Mutating a minibinder against a baseplate protein

A tyrosine marks this site on the target, a baseplate protein. It stands at the head of a long loop rich in acidic residues, which runs into a strand near an isoleucine and a phenylalanine. The structures and binding effects described here were all inferred by computation, and none was observed experimentally.

Target sequence: MAVKTRAHRVSRALDFYKKNTIYFSIGRTTPWEDENNPPRTEDTTPLEEMIGMRKADRVLLVTPYDGSDVPEGTEIIEFVENSFWKVVPEQDALKEYARYVYIETTINPSDLPLGSYRQVGVHSGVVRKEGVSAGKFNLLPDEIEDTGMLELIDNREKNLRGESTRLLLNFIIKF

Starting binder, 65 residues: GSKLKLPKASTEEELIRAFKEKARKKGYKNIRVIKIYKKSGNTYNILFKDFDSGRYYHFTVEVEQ

The two are predicted to dock like this:
Amino acid sequence: MAVKTRAHRVSRALDFYKKNTIYFSIGRTTPWEDENNPPRTEDTTPLEEMIGMRKADRVLLVTPYDGSDVPEGTEIIEFVENSFWKVVPEQDALKEYARYVYIETTINPSDLPLGSYRQVGVHSGVVRKEGVSAGKFNLLPDEIEDTGMLELIDNREKNLRGESTRLLLNFIIKF
Amino acid sequence: GSKLKLPKASTEEELIRAFKEKARKKGYKNIRVIKIYKKSGNTYNILFKDFDSGRYYHFTVEVEQ
């Protein structure tokens, strides 16, 4: 039986880490059939009723932090309560077995339309329509040529974005 | 990384106080110690949150006998 090597897993994380086209998306205002039990499936169709996309602000190689020595100045990230991860420089990825990528974005109230949403997606290979400013990191559906590959889907209970809401979205993807 | 030298500390509270003073001198003025990992002897790795950056860091410290 063939097995994936440590180098293979790190290489997949590096491929994702090096992409310049990673965006978060939010969508779906239609209620789930059971609002307390959103569906979870790997066979998810494209994100529904897309409200818009926001380019990732941070894309970082990480590995679990266990309190062992790290180089001076190493950033450590709390992802889930009491779960800590150390940021790994690209050149150390294999040595540190960095098979995880931390991704993060912040959506300010004016960045995308306000209102309810139930889905968060992460996309790679997003292509902006011709004429959209290179500095515009918030994209409405009519500004997107290709939403790319849906890498993660998070079906949530109803969430609300209001005028005073600053939304932090983050995930760690394991390769 | 270089170690921070801390004065003798008999309690965790004394260790945290000494650490915060040294961290302040290195520019970390608004921090909270999250966890203390004992390495060996009188050497520790101290995980802390820096509220000015919103980020976590760790320093290795050596406590004076």

On the target, the loop ran from Tyr65 to Glu75, while Arg58, Ile76, Glu78 and Phe84 lay in strands. The binder faced this surface with its second, third and fourth strands, and the backbone of its Tyr56 hydrogen-bonded to the backbone of target Ile76. Each trial made one mutation in the binder and was compared with the best design so far.

Trial 1. Y57H, in the fourth strand, was predicted to weaken binding. Binder Tyr57 had rested against target Gly73, Thr74 and Glu75, whereas histidine kept no lasting contact. Binder Arg55 also stopped packing against target Glu75, and the backbone hydrogen bond to target Ile76 disappeared. Tyrosine's particular shape may have helped hold this strand against the end of the loop.

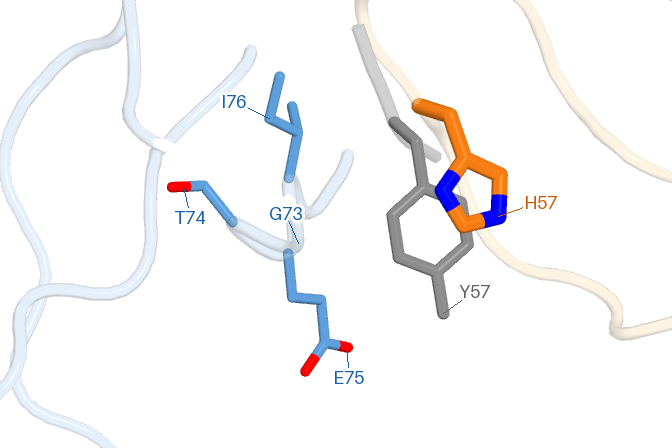
Y57H near target Gly73, Thr74, Glu75 and Ile76, with the old side chain in gray, the new one in orange and target residues in blue. Here and below, any dashes link polar atoms that lie close in one sampled model; only those that persist from model to model count as bonds in the text.

Trial 2. The predicted effect of K39H, in the second strand, was negative. Binder Lys39 had formed a salt bridge with target Asp69, and without it the binder could not be placed reliably. Histidine is shorter and mostly uncharged at neutral pH, so it was probably a poor partner for the carboxylate.

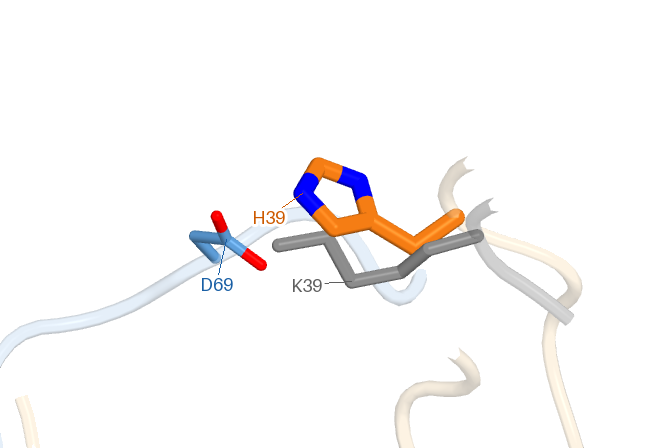
K39H beside target Asp69.

Trial 3. Y37H, also in the second strand, was far inferior by the score. Binder Tyr37 had covered target Tyr65, Asp66 and Gly67 at the start of the loop. The histidine variant gave no dependable model of the complex, which suggested that a smaller ring lacking the hydroxyl could not stand in for tyrosine.

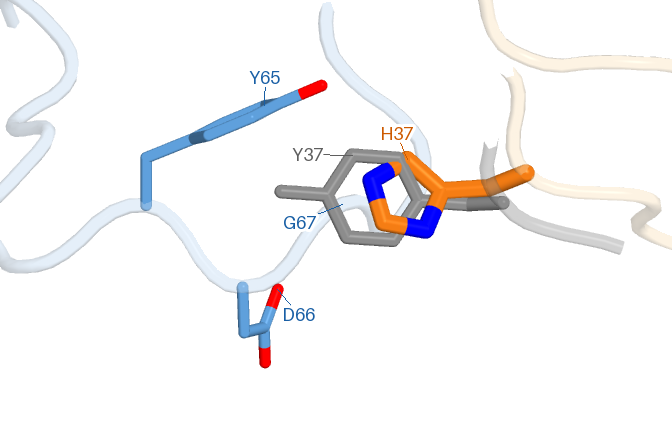
Y37H with target Tyr65, Asp66 and Gly67.

Trial 4. N45A, in the third strand, was predicted to strengthen binding. Binder Asn45 had hydrogen-bonded to target Asp69 and the backbone of Gly67; alanine simply sat against Gly67. Elsewhere, binder Thr60 gained a hydrogen bond to target Asp69 and binder Phe59 met target Glu72, while binder His58 lost touch with Asp69. The small methyl group may have let the loop settle more comfortably, with Thr60 taking over the polar role. N45A was carried forward.

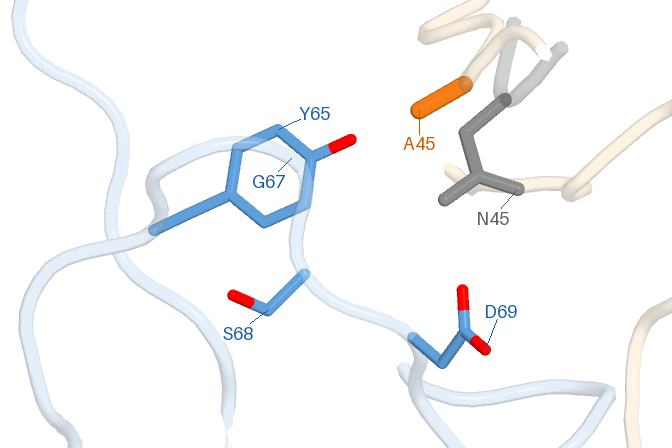
N45A among target Tyr65, Gly67, Ser68 and Asp69.

Trial 5. T60N, in the fourth strand, was predicted to weaken binding greatly. Binder Thr60 had both hydrogen-bonded to target Asp69 and packed against it. Asparagine kept the bond and added one to the backbone of target Val70, but lost the packing. Binder His58 gained backbone bonds to target Gly73 and Thr74 and contact with Ile76, while binder Tyr57 left Thr74. The strand seemed to have shifted, and the extra hydrogen bonds brought no net benefit.

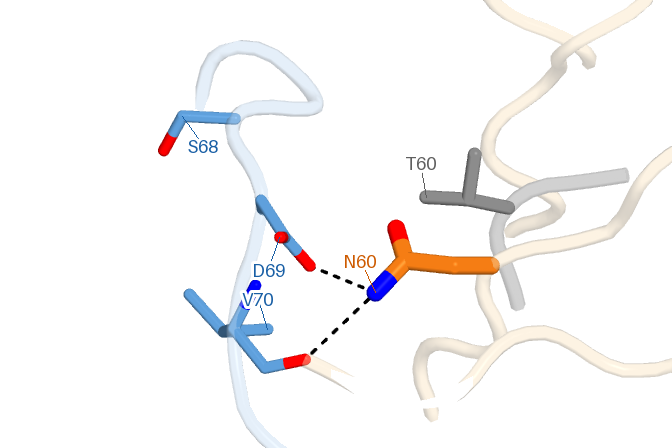
T60N next to target Ser68, Asp69 and Val70.

Trial 6. Y37F had a strongly negative predicted effect. Phenylalanine touched the same target residues as tyrosine, namely Tyr65, Asp66 and Gly67, and binder Ser2 gained a hydrogen bond to target Glu72. These contacts did not explain the loss. Since histidine had also fared badly, position 37 appeared to need the full ring together with its hydroxyl.

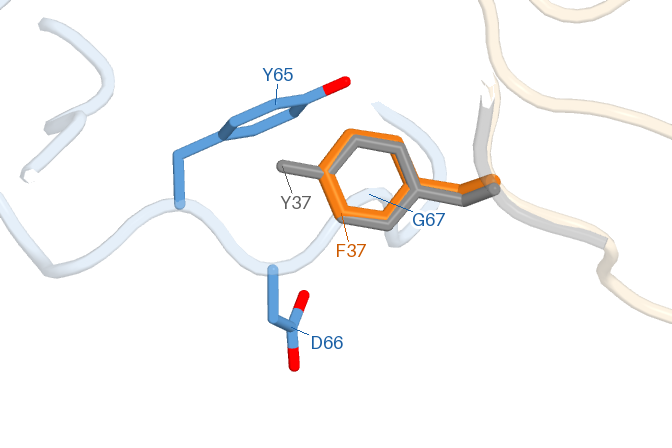
Y37F alongside target Tyr65, Asp66 and Gly67.

Trial 7. H58N, in the fourth strand, was much inferior by the score. Binder His58 had hydrogen-bonded to target Tyr65 while nestling against Tyr65, Gly67 and Val70. With asparagine, the binder's position became uncertain. An amide can mimic some of histidine's hydrogen bonding, but it probably could not reproduce the fit of the ring within the loop.

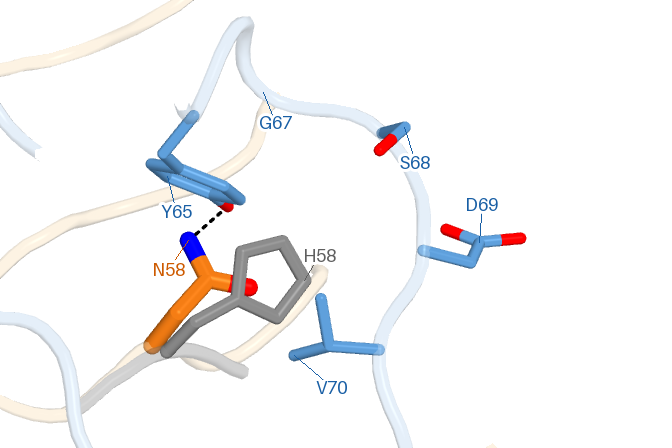
H58N with target Tyr65, Gly67, Ser68, Asp69 and Val70.

Trial 8. L47A, in the third strand, was predicted to weaken binding sharply. Binder Leu47 had bridged target Tyr65, Ile76 and Phe84, the main hydrophobic patch of the site. No trustworthy arrangement emerged for the alanine variant. A lone methyl group presumably could not fill the space that leucine had occupied.

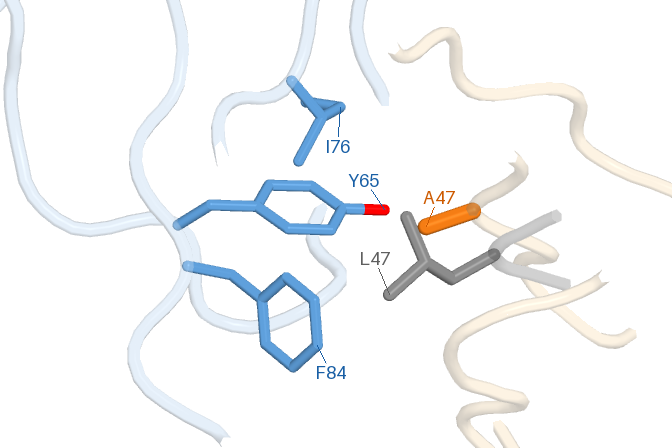
L47A facing target Tyr65, Ile76 and Phe84.

Trial 9. The predicted effect of R55Q, in the fourth strand, was large and negative. Binder Arg55 had lain against target Glu75 and formed a salt bridge with it, although it was also close to the positive charge of target Arg58. Neutral glutamine left the docking unresolved. The pairing with Glu75 was probably worth more than any relief from repulsion.

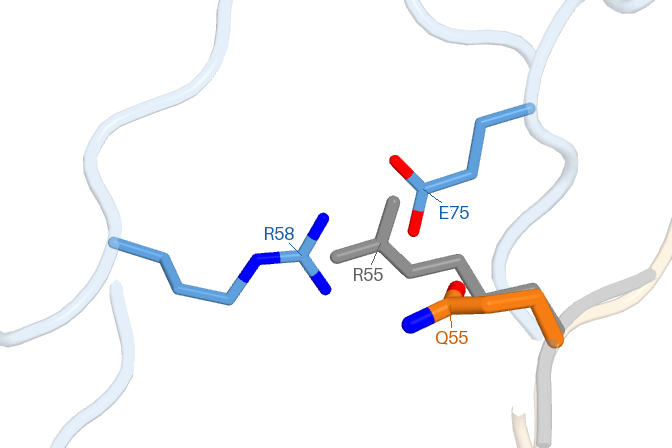
R55Q near target Arg58 and Glu75.

Trial 10. Y56L, in the fourth strand, was superior by the score. Binder Tyr56 had touched target Ile76, Glu78 and Phe84 and hydrogen-bonded to Glu78. Leucine gave up Glu78 entirely, but kept both the hydrophobic contacts and the backbone bond to Ile76. A compact nonpolar side chain may have suited Ile76 and Phe84 better, and a bond to an exposed glutamate often adds little because water competes for it. Y56L joined N45A in the best design so far.

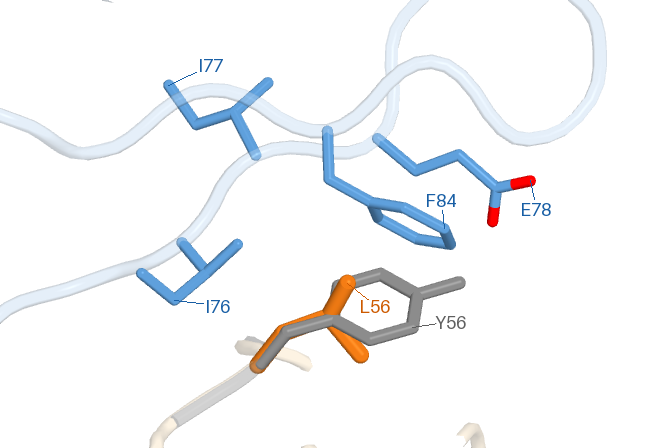
Y56L with target Ile76, Ile77, Glu78 and Phe84.

Trial 11. Y57W was predicted to weaken binding substantially. Tryptophan lay along target Gly73, Thr74 and Glu75 just as tyrosine had, but neighboring binder Phe59 lost its contact with target Glu72. The wider ring may have displaced that part of the loop, though so modest a change in contacts hardly accounted for the size of the drop.

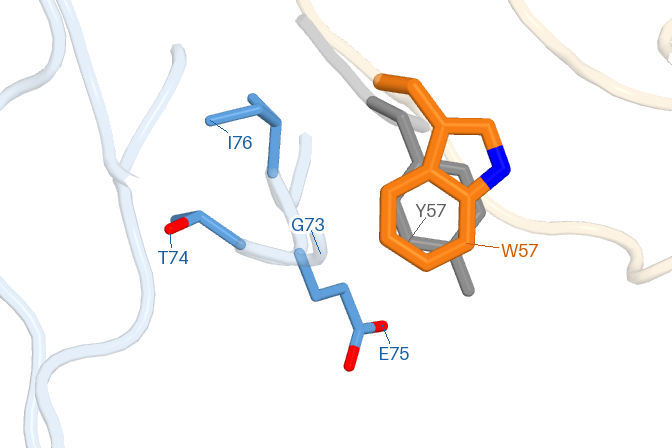
Y57W beside target Gly73, Thr74, Glu75 and Ile76.

Trial 12. L47I was far inferior by the score. Like leucine, isoleucine reached target Tyr65, Ile76 and Phe84, but the surroundings changed. Binder Lys35 met target Phe84, binder Lys39 bonded to the backbone of target Gly67, and binder His58 touched target Ile76. Meanwhile binder Tyr37 left target Asp66, and binder Arg55 lost its salt bridge to target Glu75. Branching nearer the backbone may have changed how the whole sheet sat.

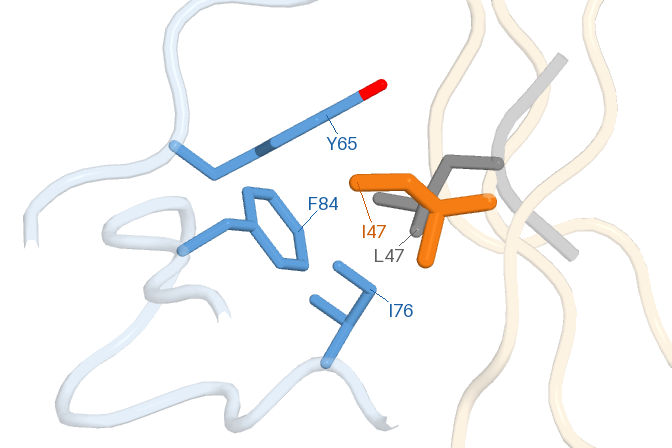
L47I against target Tyr65, Ile76 and Phe84.

Trial 13. Y57Q had a markedly negative predicted effect. Glutamine did not sustain tyrosine's contacts with target Gly73, Thr74 and Glu75. Binder Leu56 picked up target Ile77, but binder Leu47 parted from target Tyr65, and target Glu72 lost both its contact with binder Ser2 and its salt bridge to binder Lys26. A smaller ring, a larger ring and a flexible amide had now each done worse, pointing to a specific fit for tyrosine.

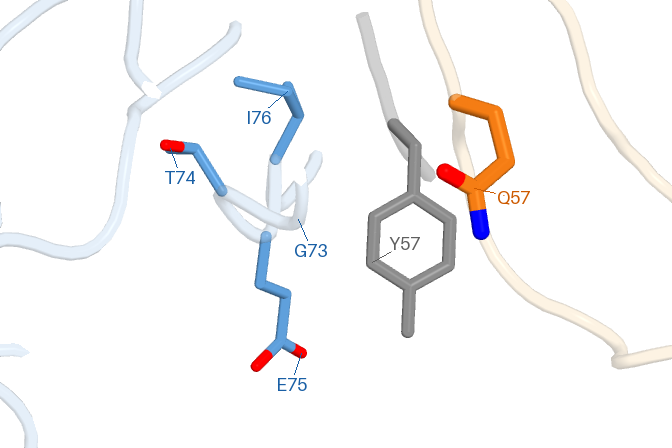
Y57Q near target Gly73, Thr74, Glu75 and Ile76.

Trial 14. I34N, in the second strand, was predicted to weaken binding severely. Binder Ile34 had leaned on the ring of target Phe84, and the asparagine variant yielded no convincing complex. A polar amide is a poor substitute against that nonpolar surface. Asparagine also favors strands less than isoleucine does, so the binder's own sheet may have suffered.

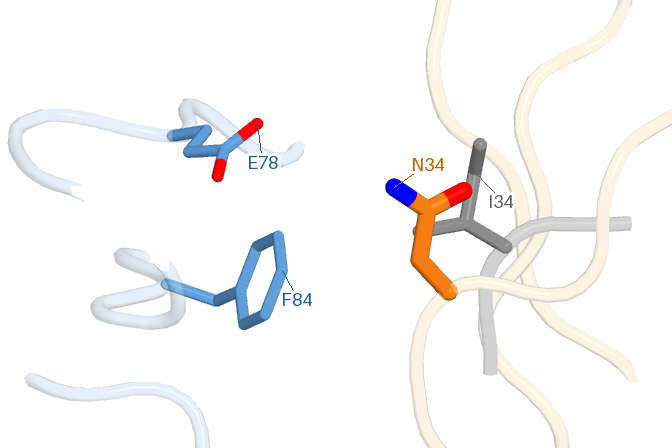
I34N with target Glu78 and Phe84.

Trial 15. The predicted effect of L47V was strongly negative. Valine retained leucine's contacts with target Tyr65, Ile76 and Phe84. As with isoleucine, binder Lys35, Lys39 and His58 gained contacts with target Phe84, Gly67 and Ile76, respectively, and the salt bridge from binder Arg55 to target Glu75 broke. The recurring pattern suggested that the patch needed leucine's reach and shape as well as its hydrophobicity.

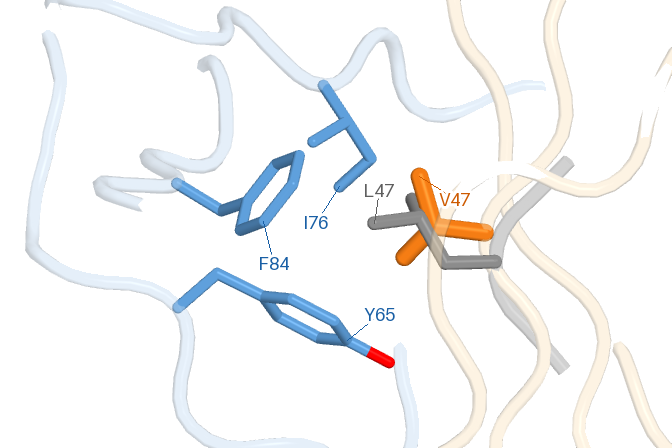
L47V facing target Tyr65, Ile76 and Phe84.

Trial 16. H58Y was inferior by the score, and by a wide margin. In the best design so far, binder His58 hydrogen-bonded to target Tyr65 and fitted against Tyr65 and Val70. With tyrosine there, the binding mode could not be established. The longer ring may have crowded the loop, and it lacked histidine's ring nitrogens for hydrogen bonding.

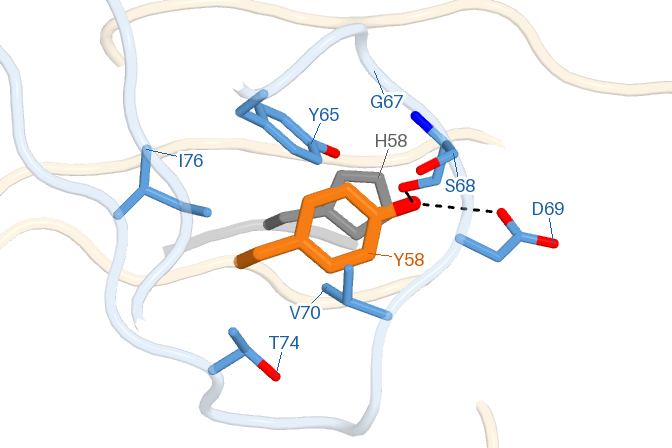
H58Y among target Tyr65, Gly67, Ser68, Asp69, Val70, Thr74 and Ile76.

Trial 17. H58R was predicted to weaken binding greatly. The model no longer settled on a placement for the binder, so nothing could be seen to replace histidine's contacts with target Tyr65 and Val70. Although a positive charge might have seemed suited to an acidic loop, the three substitutions together implied that a compact hydrogen-bonding ring mattered more.

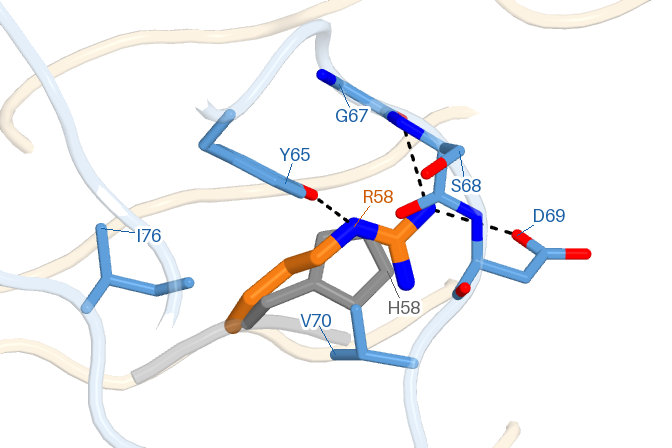
H58R with target Tyr65, Gly67, Ser68, Asp69, Val70 and Ile76.

Trial 18. A45V had a large negative predicted effect. Binder Ala45 had sat directly against target Gly67, and valine left the geometry of the complex in doubt. Glycine lets a partner come very close to the backbone, so valine's extra methyl groups may have had no room. The original asparagine, which branches farther out and can hydrogen-bond, had been accommodated.

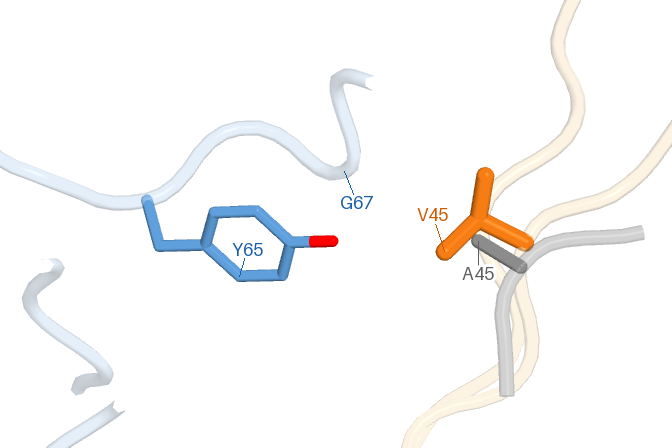
A45V beside target Tyr65 and Gly67.

Trial 19. G1N, at the binder's N-terminus, was predicted to leave binding essentially unchanged. Glycine and asparagine alike only grazed target Glu72, so this position probably lay too far out to matter. The mutation was not kept.

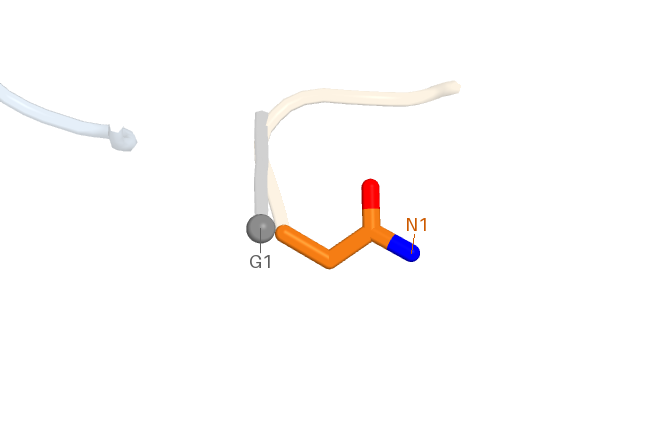
G1N, with no target residue near enough to be drawn.

The best design overall came from trial 10 and carried N45A and Y56L. It was far superior to the starting design by the score, and its interface was predicted with confidence.

Final binder: GSKLKLPKASTEEELIRAFKEKARKKGYKNIRVIKIYKKSGNTYAILFKDFDSGRLYHFTVEVEQ

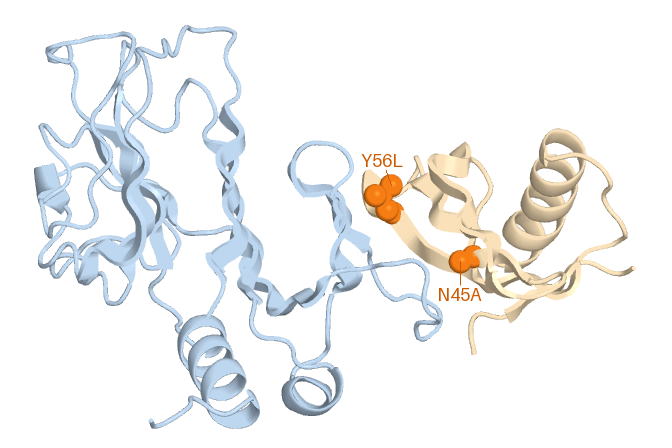
The whole final complex, with the target in pale blue, the binder in pale orange and the side chains that differ from the start as orange spheres.

Against the target's hydrophobic patch of Tyr65, Ile76 and Phe84, the predictions favored nonpolar side chains of particular shapes. On the binder, these were leucine at 47, isoleucine at 34 and leucine at 56, whose backbone also bonded to target Ile76. Shortening position 47, branching it near the backbone or making position 34 polar was heavily penalized.

Along the target's loop, the predictions favored a close fit from binder Tyr37, Ala45, Tyr57, His58 and Thr60. Tyr37 covered the start of the loop and Tyr57 its end, Ala45 stayed small beside target Gly67, His58 bonded to target Tyr65, and Thr60 bonded to target Asp69. The loop's acidic residues were paired with positive charges: binder Lys39 with Asp69, binder Arg55 with Glu75 and, though never mutated, binder Lys26 with Glu72.

The predictions argued against removing the charge at binder positions 39 or 55, placing valine at 45, or treating aromatic rings as interchangeable. They also gave no reason to pursue hydrogen bonds for their own sake, since both retained mutations traded a side chain that hydrogen-bonded to the target for a smaller, nonpolar one.